# Mutating a nanobody against a TUG ubiquitin-like domain-containing protein

The target is a TUG ubiquitin-like domain-containing protein from Neoptera, possibly a single domain of it: MAGSKTIIVLAPNFKRQSVKVSPNTTILQILEEVCKKQDLNPEEYDIKHHNHVLDPSTIVRFSGLPNNAQLEMITSKKIRQESAITLGLQLESGSRPMGDFLPSGW

The starting binder is a nanobody, numbered sequentially along its chain: QVQLVETGGGLVQPGGSLRLSCTASGFTLSFYRTTWYRQAPGKQRELVAVIRGVGGGTNYTDSVRGRFTISRDNTKNMVYLQMNSLKPEDTAVYYCNVRNSDSWGQGTQVTVSS

Here is the predicted structure of the unmutated complex.
Amino acid sequence: MAGSKTIIVLAPNFKRQSVKVSPNTTILQILEEVCKKQDLNPEEYDIKHHNHVLDPSTIVRFSGLPNNAQLEMITSKKIRQESAITLGLQLESGSRPMGDFLPSGW
Amino acid sequence: QVQLVETGGGLVQPGGSLRLSCTASGFTLSFYRTTWYRQAPGKQRELVAVIRGVGGGTNYTDSVRGRFTISRDNTKNMVYLQMNSLKPEDTAVYYCNVRNSDSWGQGTQVTVSS
Repeated sequence: MAGSKTIIVLAPNFKRQSVKVSPNTTILQILEEVCKKQDLNPEEYDIKHHNHVLDPSTIVRFSGLPNNAQLEMITSKKIRQESAITLGLQLESGSRPMGDFLPSGW
Repeated sequence: QVQLVETGGGLVQPGGSLRLSCTASGFTLSFYRTTWYRQAPGKQRELVAVIRGVGGGTNYTDSVRGRFTISRDNTKNMVYLQMNSLKPEDTAVYYCNVRNSDSWGQGTQVTVSS
């Protein structure tokens, strides 16, 4: 019974993937397992629970996630930021936090 | 736990070399972009080098191009920064970062001094 739990992840193709986790499994490890099984690139995605994007470094023990928690994949922070720039939502600000936006080519 | 640890800094004379290491645990480095940054006292943190996850493409800021090389060892879950022809202006604390994270390690000090 090693404290295992099952997490359900809704992938972008709308299929649900069960992931068996331990208390020390990270959110990144959950993402990586789903992406391996569905031939997806983990760098392109984050994980959310309800309306909150989970911190990728969080471990299951501290996440507050119940057994059979329903998680959803969402496009990564990098892709969301690039899409906002493409749509012109980041007009002429001139300065951005280093951690939220990287120069083109990076 | 997700962790990045920077090592390999030190004191070196101008023209010397150092190799910095970024060791990851709790995730697989090769999936993700890894970026080296540096911060000198009283200055803003600046980009130095990047290695991309898929494809492994690299890029460098102009002041280090040709002198520094970023690389990755997937079997050890490590990223390196080989720094050659070091100059006093390279003196800084060096940090690695993955997935454009807001979470920063303690970094590793590089001091280039005669």

All structures and effects on binding here are a model's predictions, and none has been measured.

1. For the Phe27Tyr/Arg33Lys variant, which way does predicted binding move? Downward, so the starting binder remains the working design. Both positions are in the binder's CDR1: Phe27 packs on target Leu28, while Arg33 makes a backbone hydrogen bond with target Glu43 and touches target Leu102. The variant has no reliable pose. Tyrosine adds a hydroxyl near a nonpolar contact, and lysine keeps the charge but loses arginine's broad, flat tip. Either could be responsible.

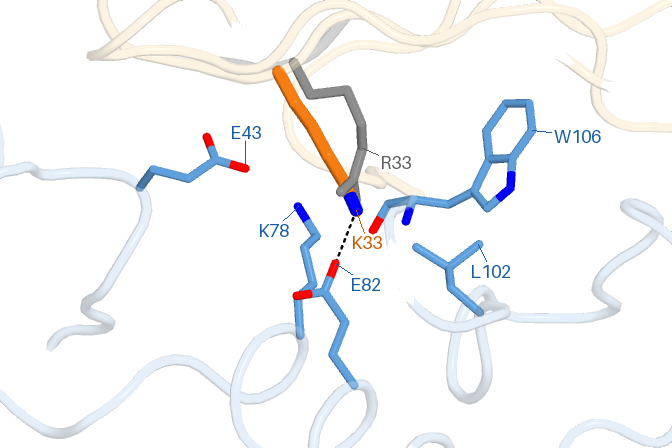
Arg33Lys near target Glu43, Leu102 and Trp106, with the old side chain gray, the new one orange and target residues blue. The close-ups each come from a single predicted structure, whose polar contacts are dashed; a bond that most other predictions lack is treated as absent in the text.

2. Does Phe27Leu/Tyr32Phe/Arg99Ile reduce the binder's modelled hold on the target? Yes, the hold is reduced, and the model cannot place the binder with confidence. The binder's Tyr32 hydrogen-bonds to target Glu32, which phenylalanine's side chain cannot do. In CDR3, Arg99 forms a salt bridge with target Asp46 and a hydrogen bond to the backbone of target Tyr45, and isoleucine's side chain offers neither. Lost polar contacts are a plausible cause, though the smaller residue at 27 may also matter.

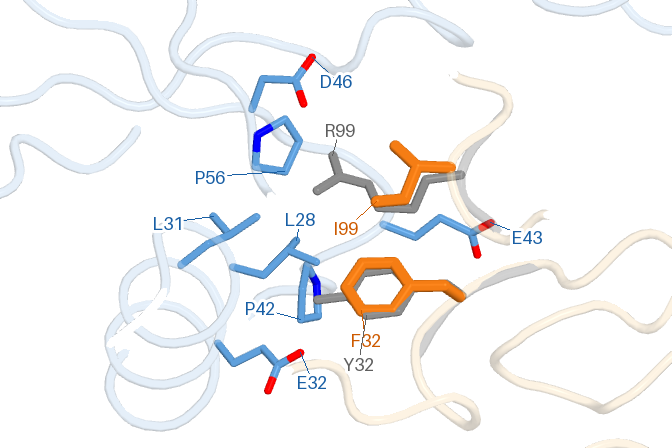
Arg99Ile and Tyr32Phe laid onto the earlier pose, near target Leu28, Glu32, Glu43 and Asp46.

3. Should Gly26Tyr/Arg33His be a priority when choosing binders to make? No, predicted binding falls. Gly26 in CDR1 makes a backbone hydrogen bond with target Thr26, and a bulky ring could crowd that approach or bend the loop. Histidine at 33 is shorter than arginine and mostly uncharged, so it may suit target Glu43 less well. No dependable pose emerges to separate these explanations.

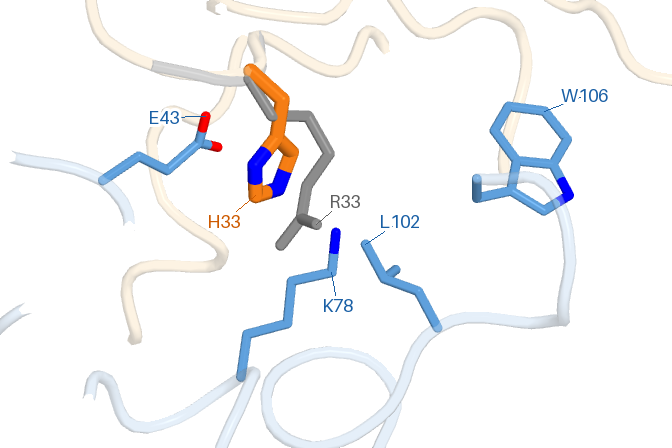
Arg33His laid onto the earlier pose, near target Glu43, Leu102 and Trp106.

4. In which direction does Phe31Tyr/Ser101Val shift predicted binding? Sharply upward, and this becomes the working design. Tyr31 in CDR1 keeps the contacts with target Glu32 and Pro42 but leaves target Lys36. In CDR3, Val101 grazes target Leu28 and Ser57, where serine had no lasting contact. The pose also shifts: the binder's Asn100 now packs on target Glu43 and hydrogen-bonds to its backbone, while Arg99 gives up its bonds to target Tyr45 and Asp46. The gain may come from this reseating, and neither mutation can be credited alone.

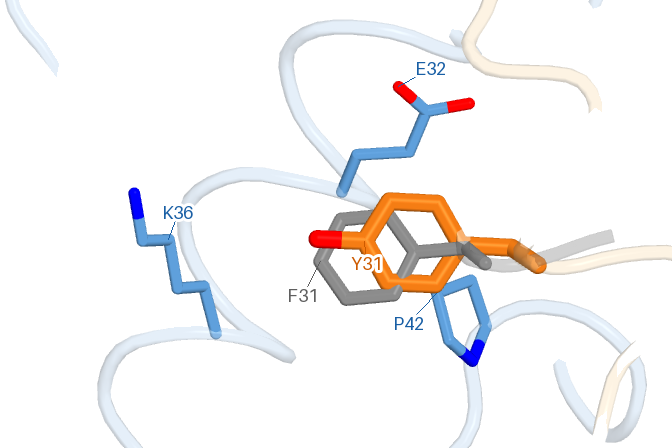
Phe31Tyr beside target Glu32, Lys36 and Pro42.

5. Is the modelled hold on the target weaker with Arg33Trp? Yes, far weaker, with no trustworthy pose. In the working design, Arg33 forms a salt bridge with target Glu43 alongside its backbone hydrogen bond. It also packs on target Trp106 and hydrogen-bonds to that residue's backbone. Tryptophan would relieve a nearby like charge, target Arg80, but it cannot form the salt bridge and is bulky and rigid. This single mutation suggests that arginine's charge and reach outweigh that repulsion.

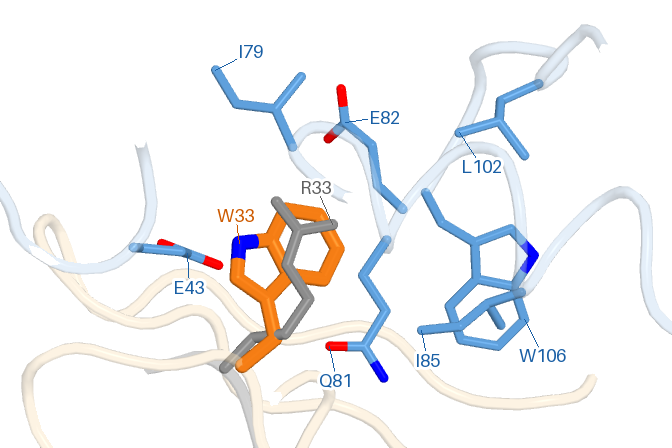
Arg33Trp among target Glu43, Glu82, Leu102 and Trp106.

6. Does Tyr31Arg/Tyr32Phe deserve priority? No, predicted binding falls steeply and the binder's placement becomes uncertain. Both tyrosines lie against target Glu32 and Pro42, and Tyr32 also packs on target Glu43. Arginine at 31 might seem suited to this acidic patch, but it gives up a ring that fits against proline. Phenylalanine at 32 keeps its ring but lacks the hydroxyl for bonding to target Glu32. Either loss could account for the drop.

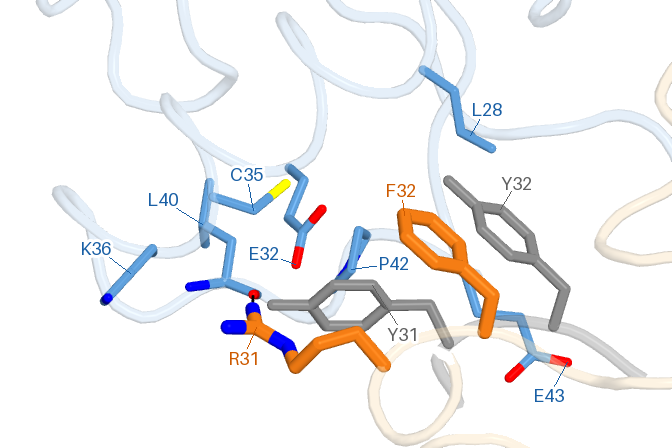
Tyr31Arg and Tyr32Phe near target Glu32, Lys36, Pro42 and Glu43.

7. For Thr28Leu/Asp102Glu, what is the direction of any predicted change in binding? Steeply downward, without a settled pose. Thr28 in CDR1 hydrogen-bonds to target Glu32 through both backbone and side chain, a good match for a carboxylate. Leucine has no hydroxyl and adds nonpolar bulk beside that charge. The binder's Asp102 in CDR3 has no regular target contact, so position 28 is the likelier cause, although it is not tested alone.

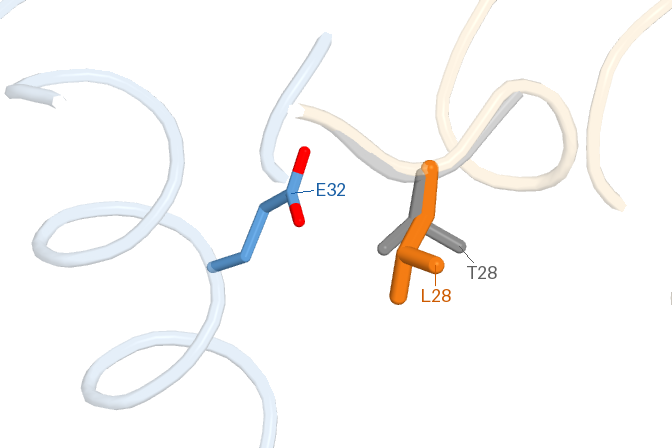
Thr28Leu laid onto the earlier pose, beside target Glu32.

8. Would Tyr32Lys/Asn59Gln/Asn100Asp loosen the predicted grip on the target? Yes, greatly, and the model finds no convincing pose. Lysine removes the Tyr32 ring from target Glu32, Pro42 and Glu43. Asn59 in CDR2 hydrogen-bonds to the backbone of target Gly105 and packs on target Trp106, a spacing that the longer glutamine may miss. Aspartate at 100 puts a negative charge where asparagine meets target Glu43. All three are plausible liabilities.

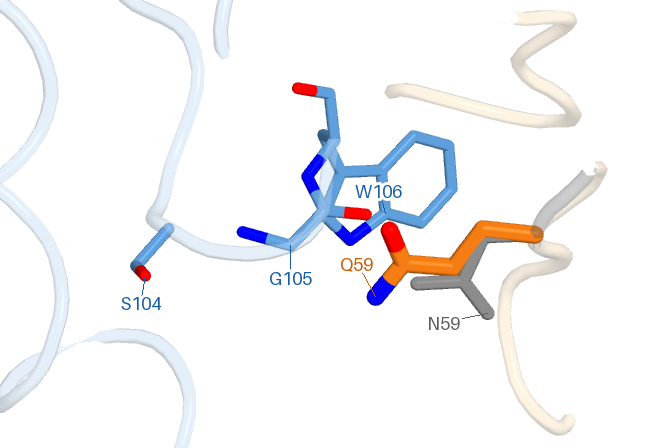
Asn59Gln laid onto the earlier pose, near target Ser104, Gly105 and Trp106.

9. Should Phe27Leu/Thr28Ser go high on the list to make? No, predicted binding is much weaker, and the pose is unresolved. Both mutations look mild: leucine stays hydrophobic opposite target Leu28, and serine keeps a hydroxyl for target Glu32. Yet the ring of Phe27 and the branched side chain of Thr28 may help hold CDR1 in shape. Keeping the general chemistry is apparently not enough for this pair.

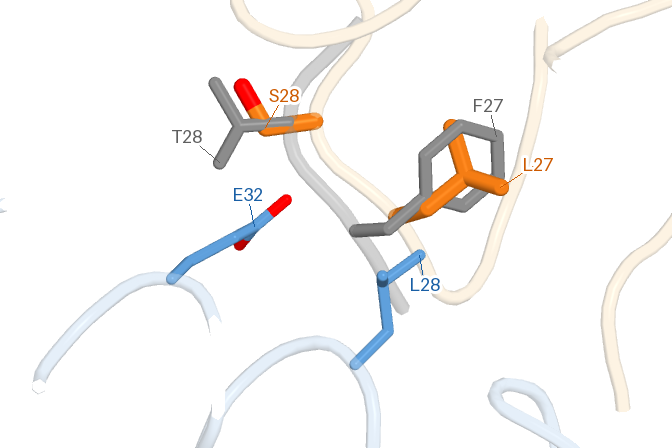
Phe27Leu and Thr28Ser beside target Leu28 and Glu32.

10. Which way does predicted binding go with Val101Pro? Far downward. Proline packs on target Leu28 and Pro56, where valine only brushes target Leu28 and Ser57. Elsewhere, however, the binder's Arg33 loses its hydrogen bond to the backbone of target Trp106, and Asn100 stops packing on target Glu43. Proline restricts the backbone and may bend CDR3 unfavorably, so closer local packing seems to come at the expense of more useful contacts.

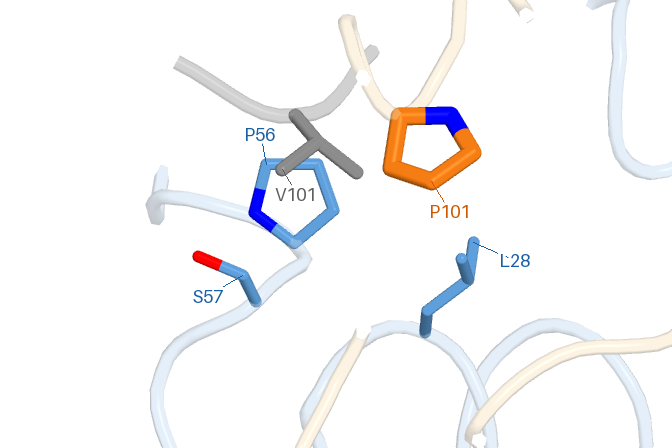
Val101Pro near target Leu28, Pro56 and Ser57.

11. Does Phe27Leu/Thr28Ile/Tyr31Trp weaken the computed hold? Yes, severely, leaving no credible pose. Leucine shrinks the side chain facing target Leu28. Isoleucine keeps threonine's branching but lacks its hydroxyl for target Glu32, and tryptophan puts a larger ring against target Glu32 and Pro42. The causes cannot be separated. Phe27Leu has now appeared in three poorer designs, though always with other mutations.

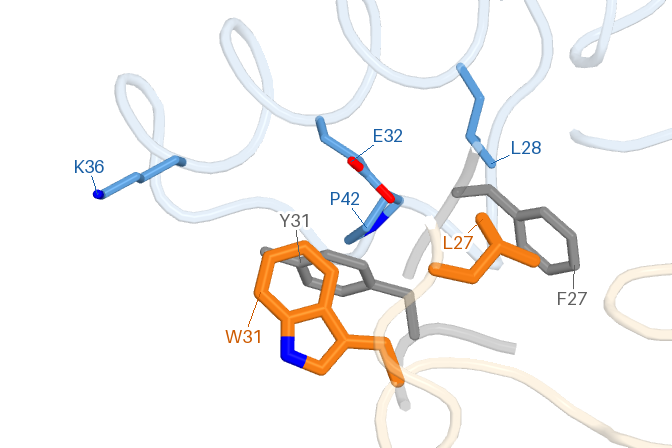
Tyr31Trp and Phe27Leu near target Leu28, Glu32, Lys36 and Pro42.

12. Is Tyr31Met/Arg33Asn worth prioritizing? No, predicted binding drops heavily. Met31 packs on target Glu32, Lys36 and Pro42, and Asn33 still hydrogen-bonds to target Glu43. But the short, neutral asparagine loses the salt bridge and no longer reaches target Trp106. The binder's Arg52 and Asn59 also lose their hydrogen bonds to the backbone of target Gly105, as does Asn100 to that of target Glu43. New packing by the binder's Val50, Thr61 and Asn100 apparently cannot make up for this thinner polar network.

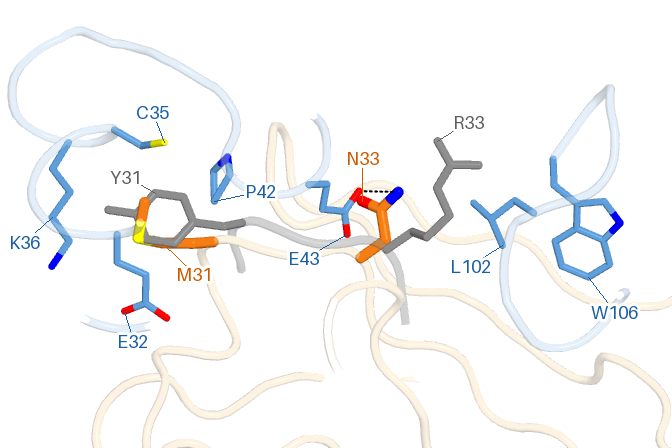
Tyr31Met and Arg33Asn near target Glu32, Pro42, Glu43 and Trp106.

13. For Ser30Glu/Val54Leu/Ser103Gln, in which direction does predicted binding change? Upward, and all three mutations enter the working design. Position 30 in CDR1 has no persistent target contact before or after, and Leu54 in CDR2 only skims target Asn41, as valine did. The one new contact is a hydrogen bond from Gln103 in CDR3 to target Ser57. Glutamine's extra reach is a reasonable explanation, but no design isolates it.

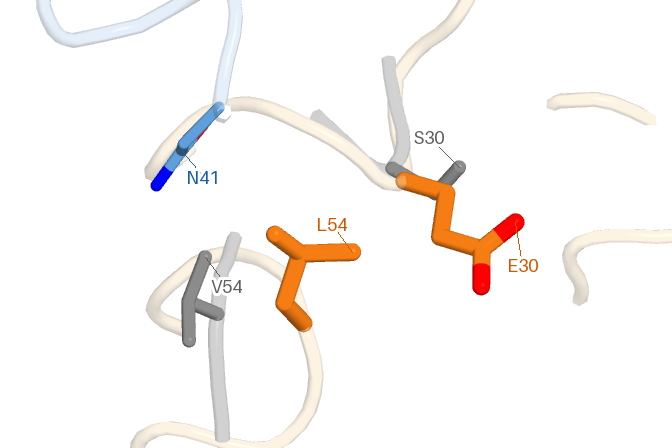
Val54Leu and Ser30Glu, shown with target Asn41.

14. Does Thr35Leu reduce the predicted hold on the target? No, the hold becomes firmer, and Leu35 joins the working design. Threonine at this CDR1 position makes no stable contact, whereas the longer, nonpolar leucine packs on target Leu102. Nearby, the binder's Asn59 packs on target Trp106, Arg52 moves its hydrogen bond from the backbone of target Gly105 to that of Trp106, and Arg99 bonds to the backbone of target Asp100. The gain belongs to this one mutation, which probably helps seat the target's C-terminal stretch.

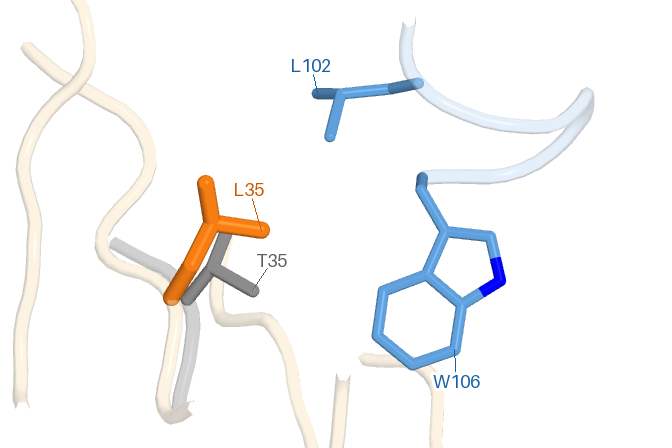
Thr35Leu beside target Leu102 and Trp106.

15. Should Arg33Tyr be given priority? No, predicted binding falls a long way, and the binder has no well-defined pose. Arg33 links target Glu43 and Trp106 through packing, hydrogen bonds and a salt bridge. Tyrosine can pack and donate a hydrogen bond, but it has no positive charge. Together with the tryptophan result, this suggests that an aromatic ring is a poor substitute for a flexible, charged side chain here.

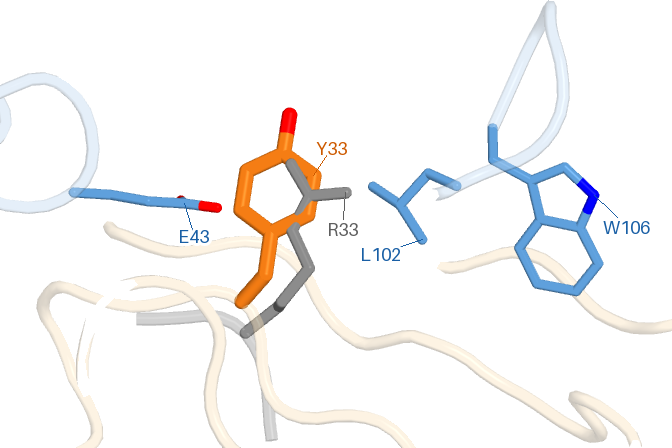
Arg33Tyr near target Glu43, Leu102 and Trp106.

16. Where does Arg52Glu/Leu54Arg/Asn100Val take predicted binding? Strongly downward, with a shifted pose. Arg54 gains a salt bridge with target Asp39, but Glu52 in CDR2 loses arginine's hydrogen bond to the backbone of target Trp106. Val100 packs on target Leu28 instead of bonding to target Glu43. The binder's Arg33 also loses its salt bridge and its contacts with target Trp106. One new ion pair at the edge seems a poor trade for these central contacts.

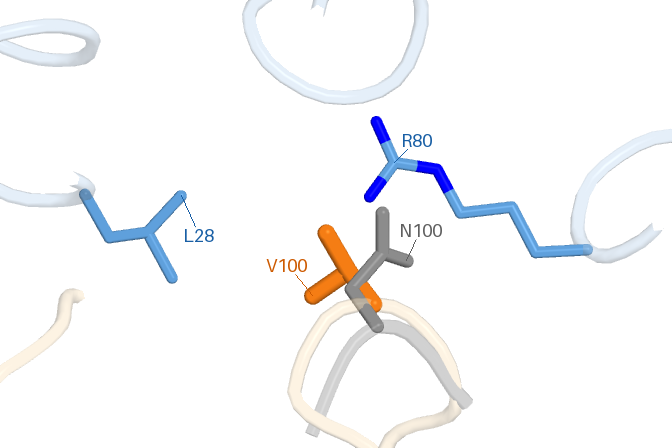
Asn100Val near target Leu28 and Arg80, with the old binder laid onto the new pose.

17. Is the modelled hold reduced by Leu35Thr/Asn100Gly? Yes, by a wide margin. Thr35 barely reaches target Leu102, undoing the packing that leucine supplies. Gly100 leaves target Glu43 and only brushes target Pro56, Lys78 and Asp100. The binder's Arg33 loses its salt bridge, and Arg99 loses contact with target Asp100 and Leu102, although Arg52 and Leu54 gain contacts. The reversal at 35 is expected to cost something, and glycine may add to that by loosening CDR3.

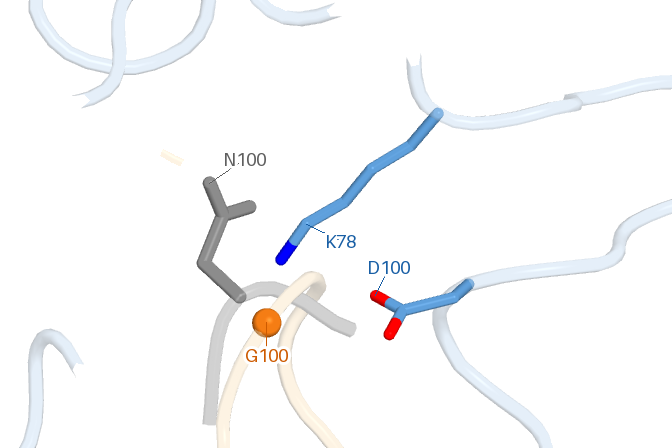
Asn100Gly near target Lys78 and Asp100, with the old binder laid onto the new pose.

The best design overall is design 14, which carries Ser30Glu/Phe31Tyr/Thr35Leu/Val54Leu/Ser101Val/Ser103Gln. It is predicted to bind far better than the start, with a confidently modelled interface.

Its sequence is: QVQLVETGGGLVQPGGSLRLSCTASGFTLEYYRTLWYRQAPGKQRELVAVIRGLGGGTNYTDSVRGRFTISRDNTKNMVYLQMNSLKPEDTAVYYCNVRNVDQWGQGTQVTVSS

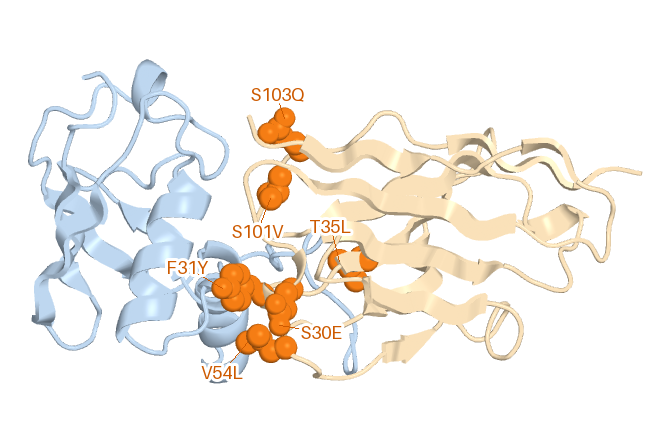
The whole final complex, with the target pale blue, the binder pale orange and side chains that differ from the start as orange spheres.

The predictions favor a binder that covers the target's helical patch of Leu28, Glu32, Pro42 and Glu43 with aromatic rings and hydrogen-bond donors. In this nanobody that means Phe27, Thr28, Tyr31 and Tyr32, with Gly26 beside target Thr26, although these are only varied in combinations. Target Glu43 is best served by the binder's Asn100 and by Arg33, whose long, positive side chain also reaches target Trp106.

The target's C-terminal stretch favors nonpolar side chains against Leu102, Pro103 and Trp106, supplied by the binder's Leu35, Leu47 and Val50. Its backbone offers hydrogen bonds to the binder's Arg52, Asn59 and Arg99. At the edge, the binder's Gln103 may help by reaching target Ser57.

The predictions argue against aromatic residues at binder position 33, proline at 101 and a return to threonine at 35. Less directly, they discourage replacing Phe27 or Asn100, removing the hydroxyls that face target Glu32, or gaining peripheral contacts at the cost of those around target Glu43 and Trp106.